The target was the SIS domain-containing protein from Clostridiales bacterium: MINFTKRRKEMLADIEEQYLGIEQAQLDALVDAILEAPRVFTAGWGRAGNIVRILGMNLVHLGKTVFCVGDNSTPAIEKGDLLIIFSASGNTKTITVLCEQAKHFGAKVALISRGGTASAMGQLADLNVVIPPLSHCGRKAGCEPTECYGLTTYQTAFIVSDLVEEMIMDRTGQTLDDIWRHHNNLE

The starting binder was a nanobody, numbered sequentially along its chain: QVQLQESGGGLVQPGGSLRLSCAASGDFSSINMIGWYRQAPGHQRELVAVKILPNFISYTESVKGRFTISRDNARKMVYLQMNSLKPEDTAVYYCNAVRVNEGYDDDTEDDYWGQGTQVTVSS

The predicted pose of the binder on its target:
């Protein structure tokens, strides 16, 4: 029988390792790109897609214009726009096509990934935020799915979405009252 | 599993039209991307057209305005309408489908290909 108190402690330790392993300069570069871009687009599949949409929502609260790739209301990407992608491997063929298209139109691409600059999307991206692999999982073939190594990458990316919001607030001086003014008022 | 079978290739005069069809079997509803690739003798296989759910469509520059990719989920069909054909469009055309699977450590993709159909535009 699994001891879920122990599992909670292990999951938190794994998240801490990945989160603290992210280079601050990469986070700073992402924040710079967000602040410079007139519009931000987000893309990703499944959990990665959901997390990058949460980042997008945080940016809307901060006054950014944000679109989700694939929504019917999403306009054409243009020169000067920023595409933010979350892809754990950085090698998803379907999203790599989106990266190529964005760069063709002169937009910048920022990739949040574990695969990093060596990945297909990492090679195309103008910016990389790398969530490092866990030290204990990268040495072993056949790690058990219950060890949740993929999940901690997604959990870490979720926390990064909130950290990026906090970093922007620090840069701009925006307050909780400023965020509330941009909050969805059709709820 | 998904299996793909192309049809509709053939010989055509410059300026003519062809419609390539790709019949899918298996779990087609789970496919995230459909595409057409082509390969001329002595060349690498190149992307011609791609449709990614829900609404992203892209074409290689040389076929924009002449080719149209479409998908019919009810019939499990992928199409490539090719108009204003040119000798440089001569190639074997391959239907492609990609399914994205969420993994624990990595994203994974299942990548399905047909066997190809020859399109020849007389020079």
């Amino acid at each position: 029988m699994i001891n879920f108190t122990k599992r909670r402690k292990e999951m938190l330790a794994d998240i801490e390792e990945q989160y603290l392993g992210i280079e601050q300069a990469q986070l700073d570069a992402l924040v710079d790109a967000i602040l410079e871009a007139p519009r931000v687009f987000t893309a990703g599949w499944g959990r990665a897609g959901n997390i990058v949409r949460i980042l997008g929502m945080n940016l809307v609260h901060l006054g950014k214009t944000v679109f989700c790739v694939g929504d019917n209301s999403t306009p054409a990407i243009e020169k000067g726009d920023l595409l933010i992608i979350f892809s754990a491997s950085g090698n998803t063929k379907t999203i790599t096509v989106l990266c190529e298209q964005a760069k063709h139109f002169g937009a910048k691409v920022a990739l949040i990934s574990r695969g990093g600059t060596a990945s297909a999307m990492g090679q195309l991206a103008d910016l990389n935020v790398v969530i490092p692999p866990l030290s204990h999982c990268g040495r072993k073939a056949g790690c058990e799915p219950t060890e949740c190594y993929g999940l901690t990458t997604y959990q870490t990316a979720f926390i990064v979405s909130d950290l990026v919001e906090e970093m922007i607030m620090d840069r701009t001086g925006q307050t909780l009252d400023d965020i509330w003014r941009h909050h969805n008022n059709l709820e | 599993q998904v299996q793909l079978q192309e049809s509709g290739g053939g010989l055509v005069q410059p300026g003519g039209s062809l419609r390539l069809s790709c019949a899918a079997s298996g779990d087609f509803s789970s496919i995230n991307m459909i595409g057409w690739y082509r390969q001329a003798p002595g060349h690498q296989r190149e992307l011609v057209a791609v449709k990614i759910l829900p609404n992203f469509i892209s074409y290689t520059e040389s076929v924009k305005g002449r080719f149209t990719i479409s998908r019919d989920n009810a019939r499990k069909m992928v199409y490539l309408q090719m108009n204003s054909l040119k000798p440089e469009d001569t190639a074997v055309y391959y239907c492609n489908a990609v399914r994205v699977n969420e993994g624990y450590d990595d994203d994974t993709e299942d990548d399905y290909w047909g066997q190809g159909t020859q399109v020849t535009v007389s020079s």

All structures and outcomes here were computed, not measured.

As a variant of the starting design, D107->Y + E109->D was predicted to be a weaker binder. Binder D107 had only grazed target T92 and Y154, whereas binder E109, also in CDR3, had lain against target T92 and K93 and hydrogen-bonded to the K93 and T94 backbone and the T94 side chain. A shorter aspartate might not reach all of these, but the mutant could not be placed reliably on the target, so the cause stayed uncertain.

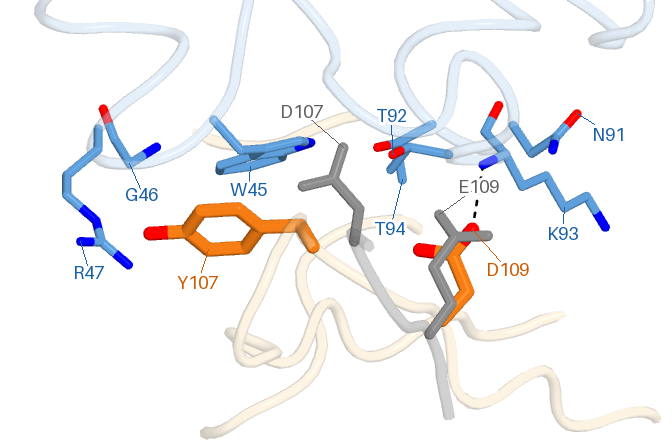
D107->Y + E109->D near target W45, R47 and T92 to T94, with old side chains gray, new ones orange and target residues blue. Only one of the repeated predictions is pictured each time, with dashes for its possible hydrogen bonds; the description keeps to bonds found in a majority of the models.

The S58->P + D107->N mutant was expected to gain affinity, and it became the parent, the design on which later replacements were made. Binder N107 rested against target W45 and hydrogen-bonded to its backbone, plausibly because an amide can donate a hydrogen bond where a carboxylate cannot. In CDR2, P58 gave up the serine's hydrogen bond to target Q101, and binder I52, P54 and F56 also shed contacts. The gain therefore seemed to come from N107, though neither replacement was tested alone.

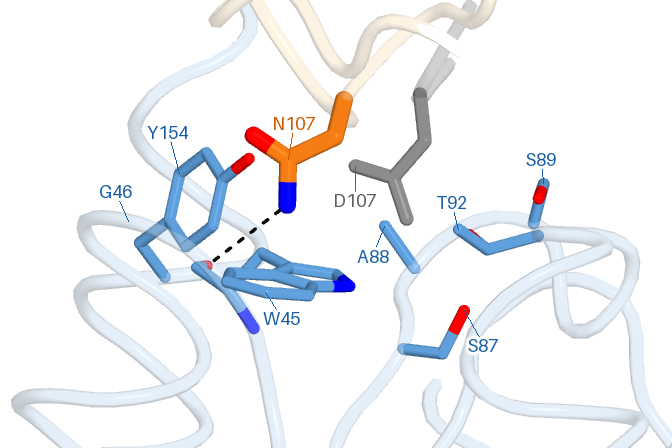
D107->N beside target W45, G46, S89, T92 and Y154.

The F56->L + D111->L mutant was predicted to bind less tightly than the parent. Binder L56 still met target L98, as the phenylalanine had. L111, however, could not keep the aspartate's salt bridge to target K93, and binder N96 and V98 lost hold of that lysine too. Removing its negative partner was the likelier cause.

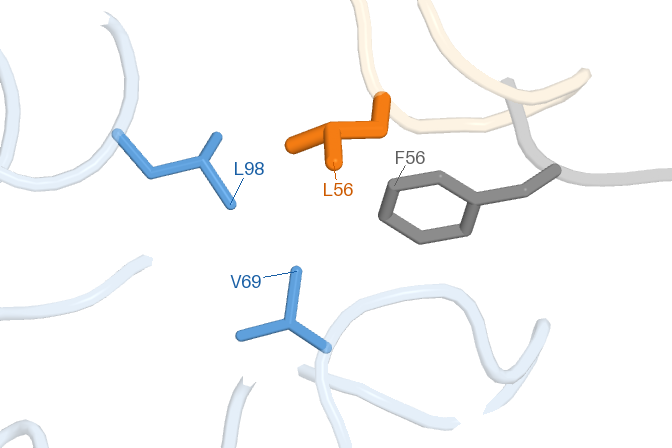
F56->L near target V69 and L98, with the old binder laid onto the new pose.

Upon L53->P + E102->P, the complex was predicted to form far less readily. Binder L53 had just brushed target W45, and binder E102 had formed a salt bridge with target R47. Proline removed that charge and may have distorted both CDR2 and CDR3, but no dependable pose emerged to show it.

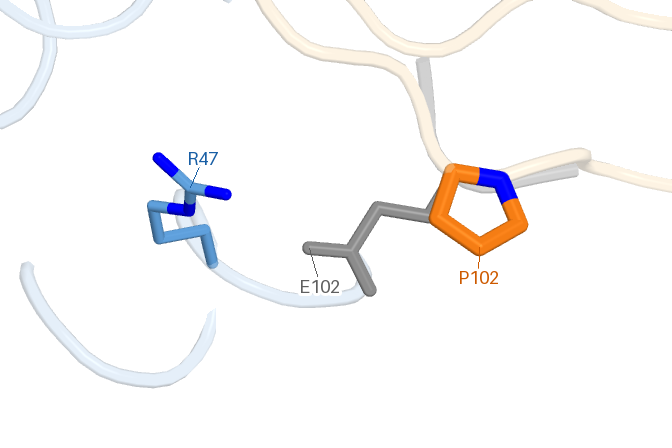
E102->P beside target R47.

The V100->Q + D106->R mutant was classed as affinity-reducing in the prediction. Binder V100 had offered a nonpolar surface to target W45 and T94, while binder D106 had sat against target A88 and S89, hydrogen-bonding to the serine's side chain and backbone. A polar glutamine and a long, positive arginine probably suited these sites poorly, although the mutant's placement was too uncertain to tell.

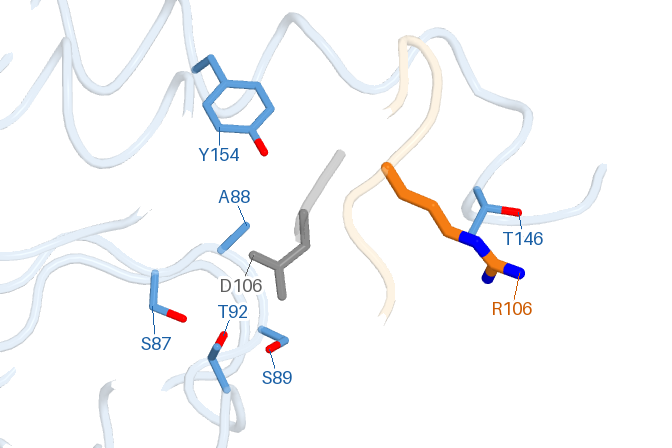
D106->R near target A88, S89 and Y154, with the mutant laid onto the parent's pose.

For L53->M + P54->G, the computed verdict was affinity-enhancing, and this mutant became the parent. Where binder L53 had hardly reached target W45, methionine settled among target W45, V69, G70 and L98, and binder I52 regained target T94. A flexible, unbranched side chain appeared to suit this hydrophobic patch. Binder position 54 made no lasting contact before or after, but glycine may have let the loop adjust.

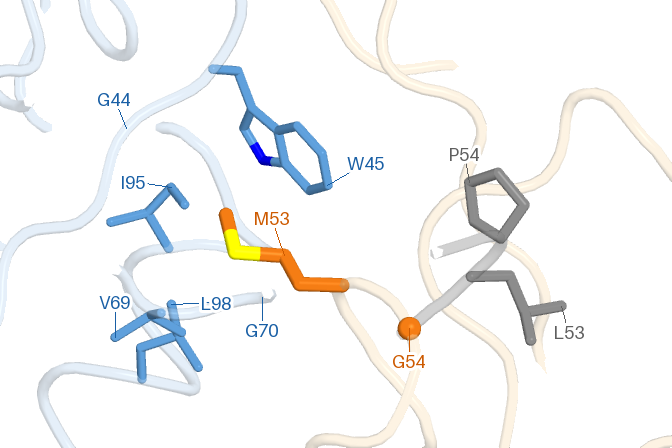
L53->M + P54->G near target W45, V69, G70 and L98, with the old binder laid onto the new pose.

Relative to the parent, N32->D + P58->S was modelled as a weaker binder. In this parent, binder P58 lay against target V97 and Q101, and serine kept only Q101. In CDR1, D32 still touched target W45, but binder I52 lost that ring. Either the missing nonpolar contact or a new charge beside the tryptophan could have been responsible.

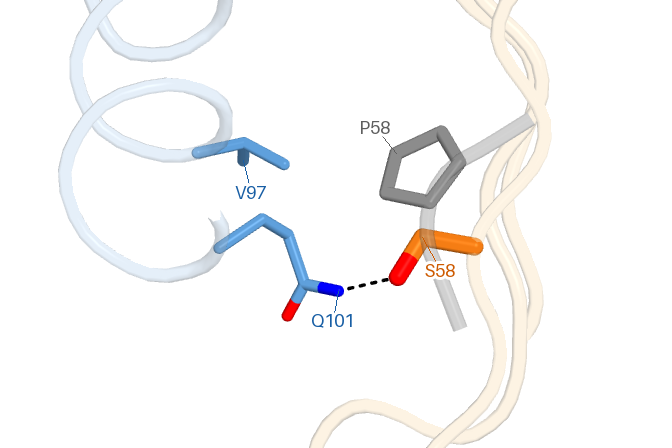
P58->S beside target V97 and Q101.

The M53->Q + Y104->F mutant was expected to lose much of its affinity. Binder Q53 retained only target W45 from the methionine's patch, and binder I52 lost target T94. Binder F104 left target L151 for T146 and made a backbone hydrogen bond to target R47. Glutamine is about as long as methionine, so its polarity was a likely liability, though the shift in CDR3 may also have counted.

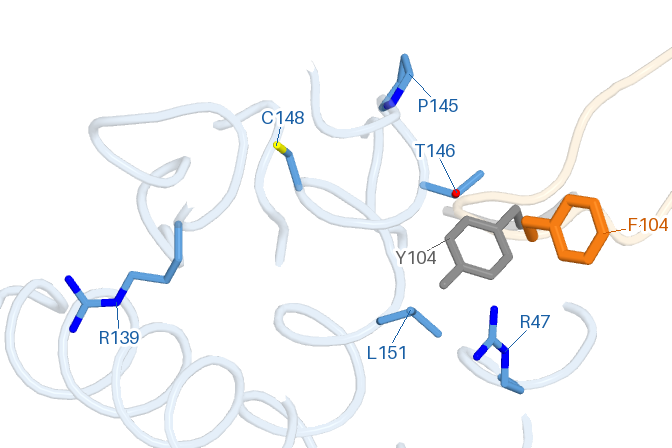
Y104->F near target R47, P145, T146 and L151.

With N32->D + E109->D, the binder was predicted to hold the target less tightly. Binder D109 stayed against target T92 and K93 and kept the bond to the K93 backbone, but lost its hydrogen bonds to T94, suggesting that the glutamate's length mattered. Binder D32 remained on target W45, and binder I52 again lost that ring. Binder M53 also slipped off target G70, while binder V100 picked up T92.

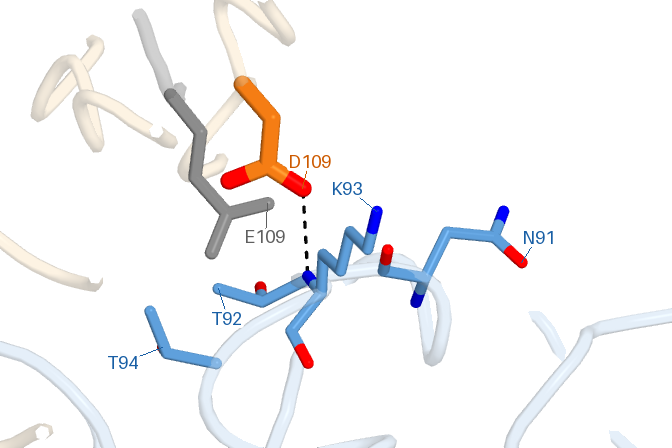
E109->D beside target N91, T92, K93 and T94.

Upon F56->V + D105->Y, the modelled complex formed more readily, and the mutant became the parent. Binder D105 had touched target G150 and held R114 by a salt bridge and a backbone hydrogen bond. Tyrosine instead spread over target P145, T146 and G150, with a backbone hydrogen bond to target Y154. Binder D106 took over the R114 salt bridge, leaving target A88 and S89, so the ring seemed to add buried surface without sacrificing the charge pair. Binder V56 met target V69 instead of L98 and may have contributed.

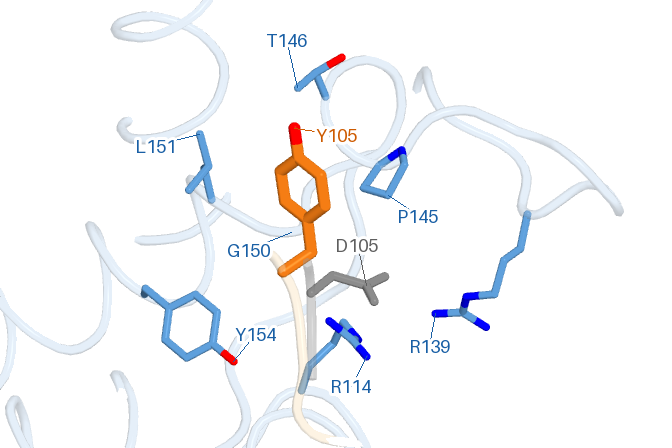
D105->Y among target R114, P145, T146, G150 and Y154.

The prediction classed I57->L + Y59->Q as affinity-reducing. Binder L57 reached target L98 and Q101, where isoleucine had made no lasting contact. Binder Q59, however, lost the tyrosine's contact with target F105 and its backbone hydrogen bond to Q101. Binder N55 also lost its bond to target N72, and binder P58 moved from target V97 to F105. Despite gains elsewhere, the aromatic ring may have been needed to seat CDR2.

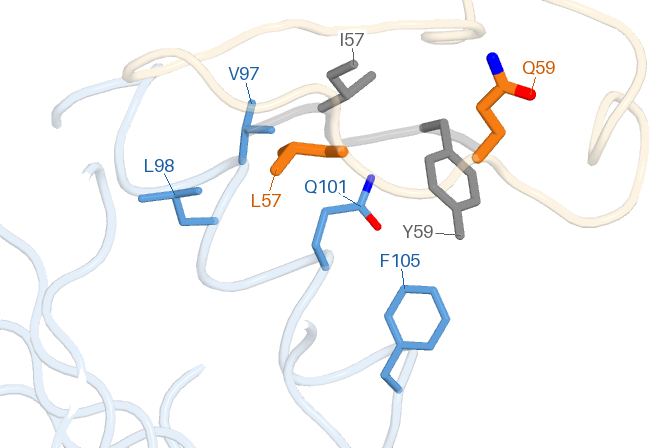
I57->L + Y59->Q near target V97, L98, Q101 and F105.

For V50->I + E109->F, the computed verdict was strongly affinity-reducing. Binder V50 had only skimmed target V97, but binder E109 had supplied hydrogen bonds to target K93 and T94 that a phenylalanine side chain cannot make. That loss was a plausible cause, though the mutant had no trustworthy pose.

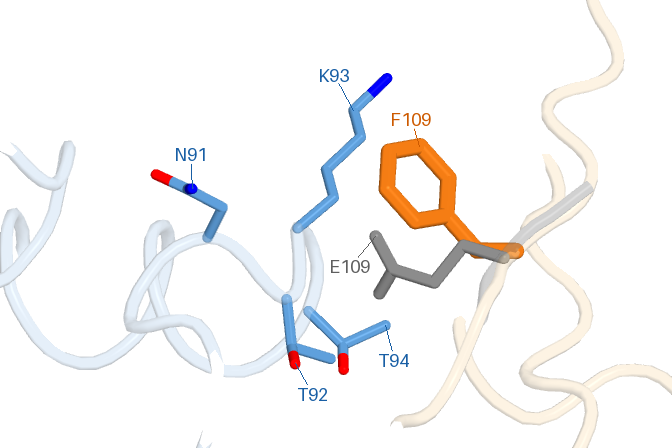
E109->F beside target N91, T92, K93 and T94.

As a variant of the parent, M33->F + Y105->L was predicted to be a much weaker binder. Binder F33 kept target T94 and V97 but lost K93. Binder L105 still covered target P145, T146 and G150, without the backbone hydrogen bond to Y154. Binder M53, P58 and V98 lost target L98, V97 and K93 respectively, hinting that a rigid ring at binder position 33 disturbed its neighbors.

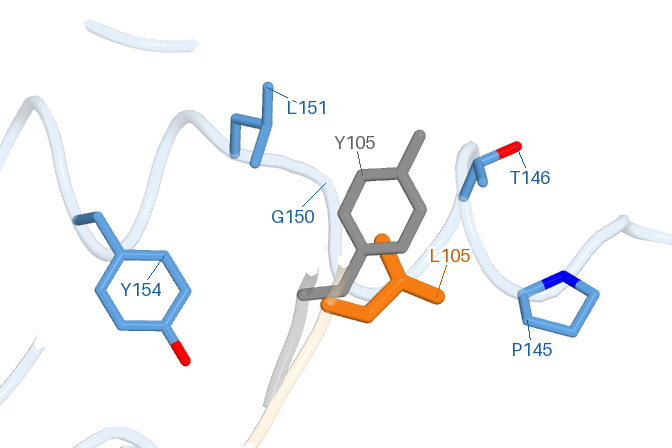
Y105->L beside target P145, T146, G150 and Y154.

The M53->V + Y104->V mutant was expected to lose affinity. Binder V53 scarcely reached target W45 and missed the rest of the patch, and binder I52 lost target T94. Binder V104 exchanged the contact with target L151 for a backbone hydrogen bond to target R47. Valine's poor reach at position 53, like leucine's earlier, suggested that hydrophobicity alone was not enough.

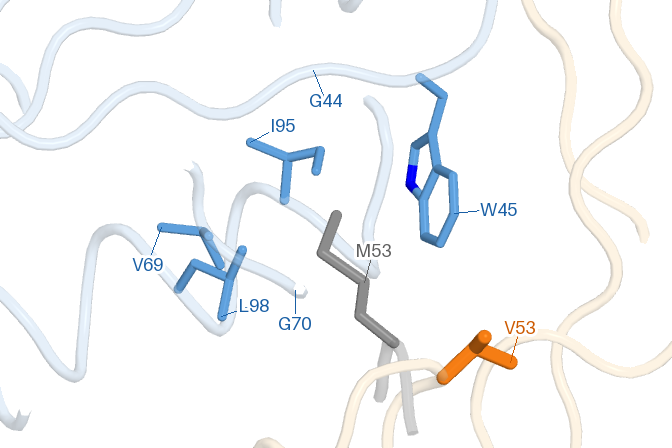
M53->V near target W45, V69, G70 and L98.

The V56->G + Y105->G mutant was predicted to bind far less tightly. Binder G56 lost target V69, and binder G105 abandoned target P145, T146, G150 and Y154, making only a backbone hydrogen bond to R114. Binder M53, N55 and P58 lost contacts as well. Gains elsewhere, including a salt bridge from binder E102 to target R47, apparently could not make up for the uncovered surface.

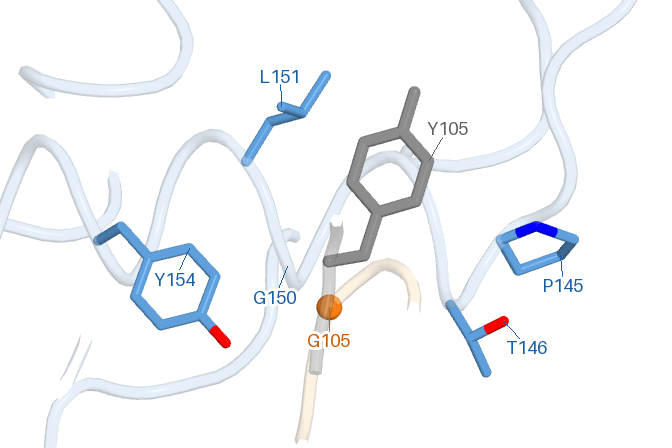
Y105->G beside target P145, T146, G150 and Y154.

Upon V50->I + V100->N, the complex was predicted to form much less readily. Binder V100 had leaned on target W45, and as with glutamine earlier, a polar amide there came with no reliable pose. Yet V50->I, replacing a binder residue that only skimmed target V97, had also appeared in an unplaced mutant, so either replacement could have been at fault.

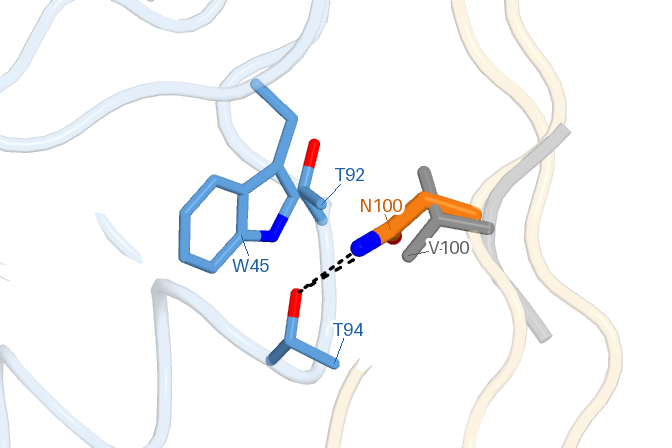
V100->N near target W45, T92 and T94.

The M33->F + Y59->G mutant was classed by the model as strongly affinity-reducing. Binder F33 again lost target K93, while binder G59 hardly touched target F105. Binder I57 and P58 took up the contacts with target Q101 and F105, but binder M53, N55 and P58 lost target L98, N72 and V97. These losses echoed earlier mutants at both positions, so both replacements may have contributed.

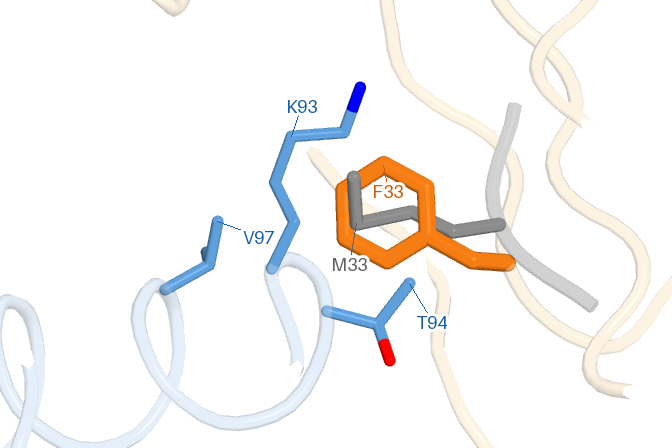
M33->F beside target K93, T94 and V97.

The best design carried L53->M + P54->G + F56->V + S58->P + D105->Y + D107->N and was predicted to bind far better than the start, with moderate confidence in its interface. Its sequence was: QVQLQESGGGLVQPGGSLRLSCAASGDFSSINMIGWYRQAPGHQRELVAVKIMGNVIPYTESVKGRFTISRDNARKMVYLQMNSLKPEDTAVYYCNAVRVNEGYYDNTEDDYWGQGTQVTVSS

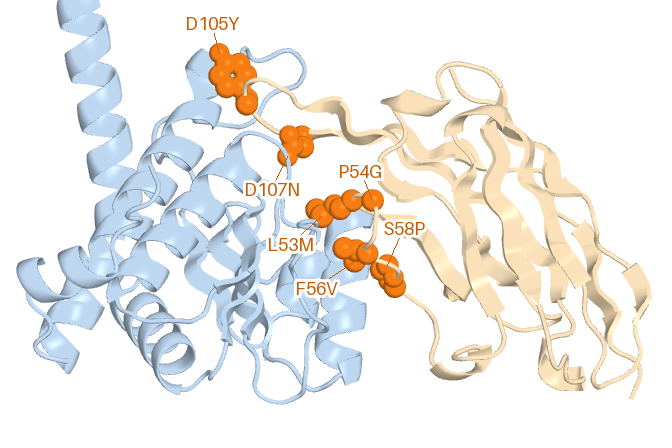
The whole final complex, with the target pale blue, the binder pale orange and side chains that differ from the start as orange spheres.

Overall, the predictions favored nonpolar cover for target W45, V69, V97 and L98, provided by flexible methionines at binder positions 33 and 53, supported by binder I52, V56, P58 and V100. They favored aromatic rings at binder positions 59, against target F105, and 105, over target P145 to G150. The preferred polar anchors on the binder were a full-length glutamate at 109 for the target K93 and T94 backbone, aspartates at 111 and 106 for target K93 and R114, and an amide at 107 for the target W45 backbone. Because replacements came in pairs, each preference remained an inference. The predictions argued against polar or short side chains at binder position 53, amides at 100, phenylalanine at 33, aspartate at 32, isoleucine at 50, prolines at 53 and 102, and removing the tyrosines at 59, 104 and 105 or the acids facing target K93.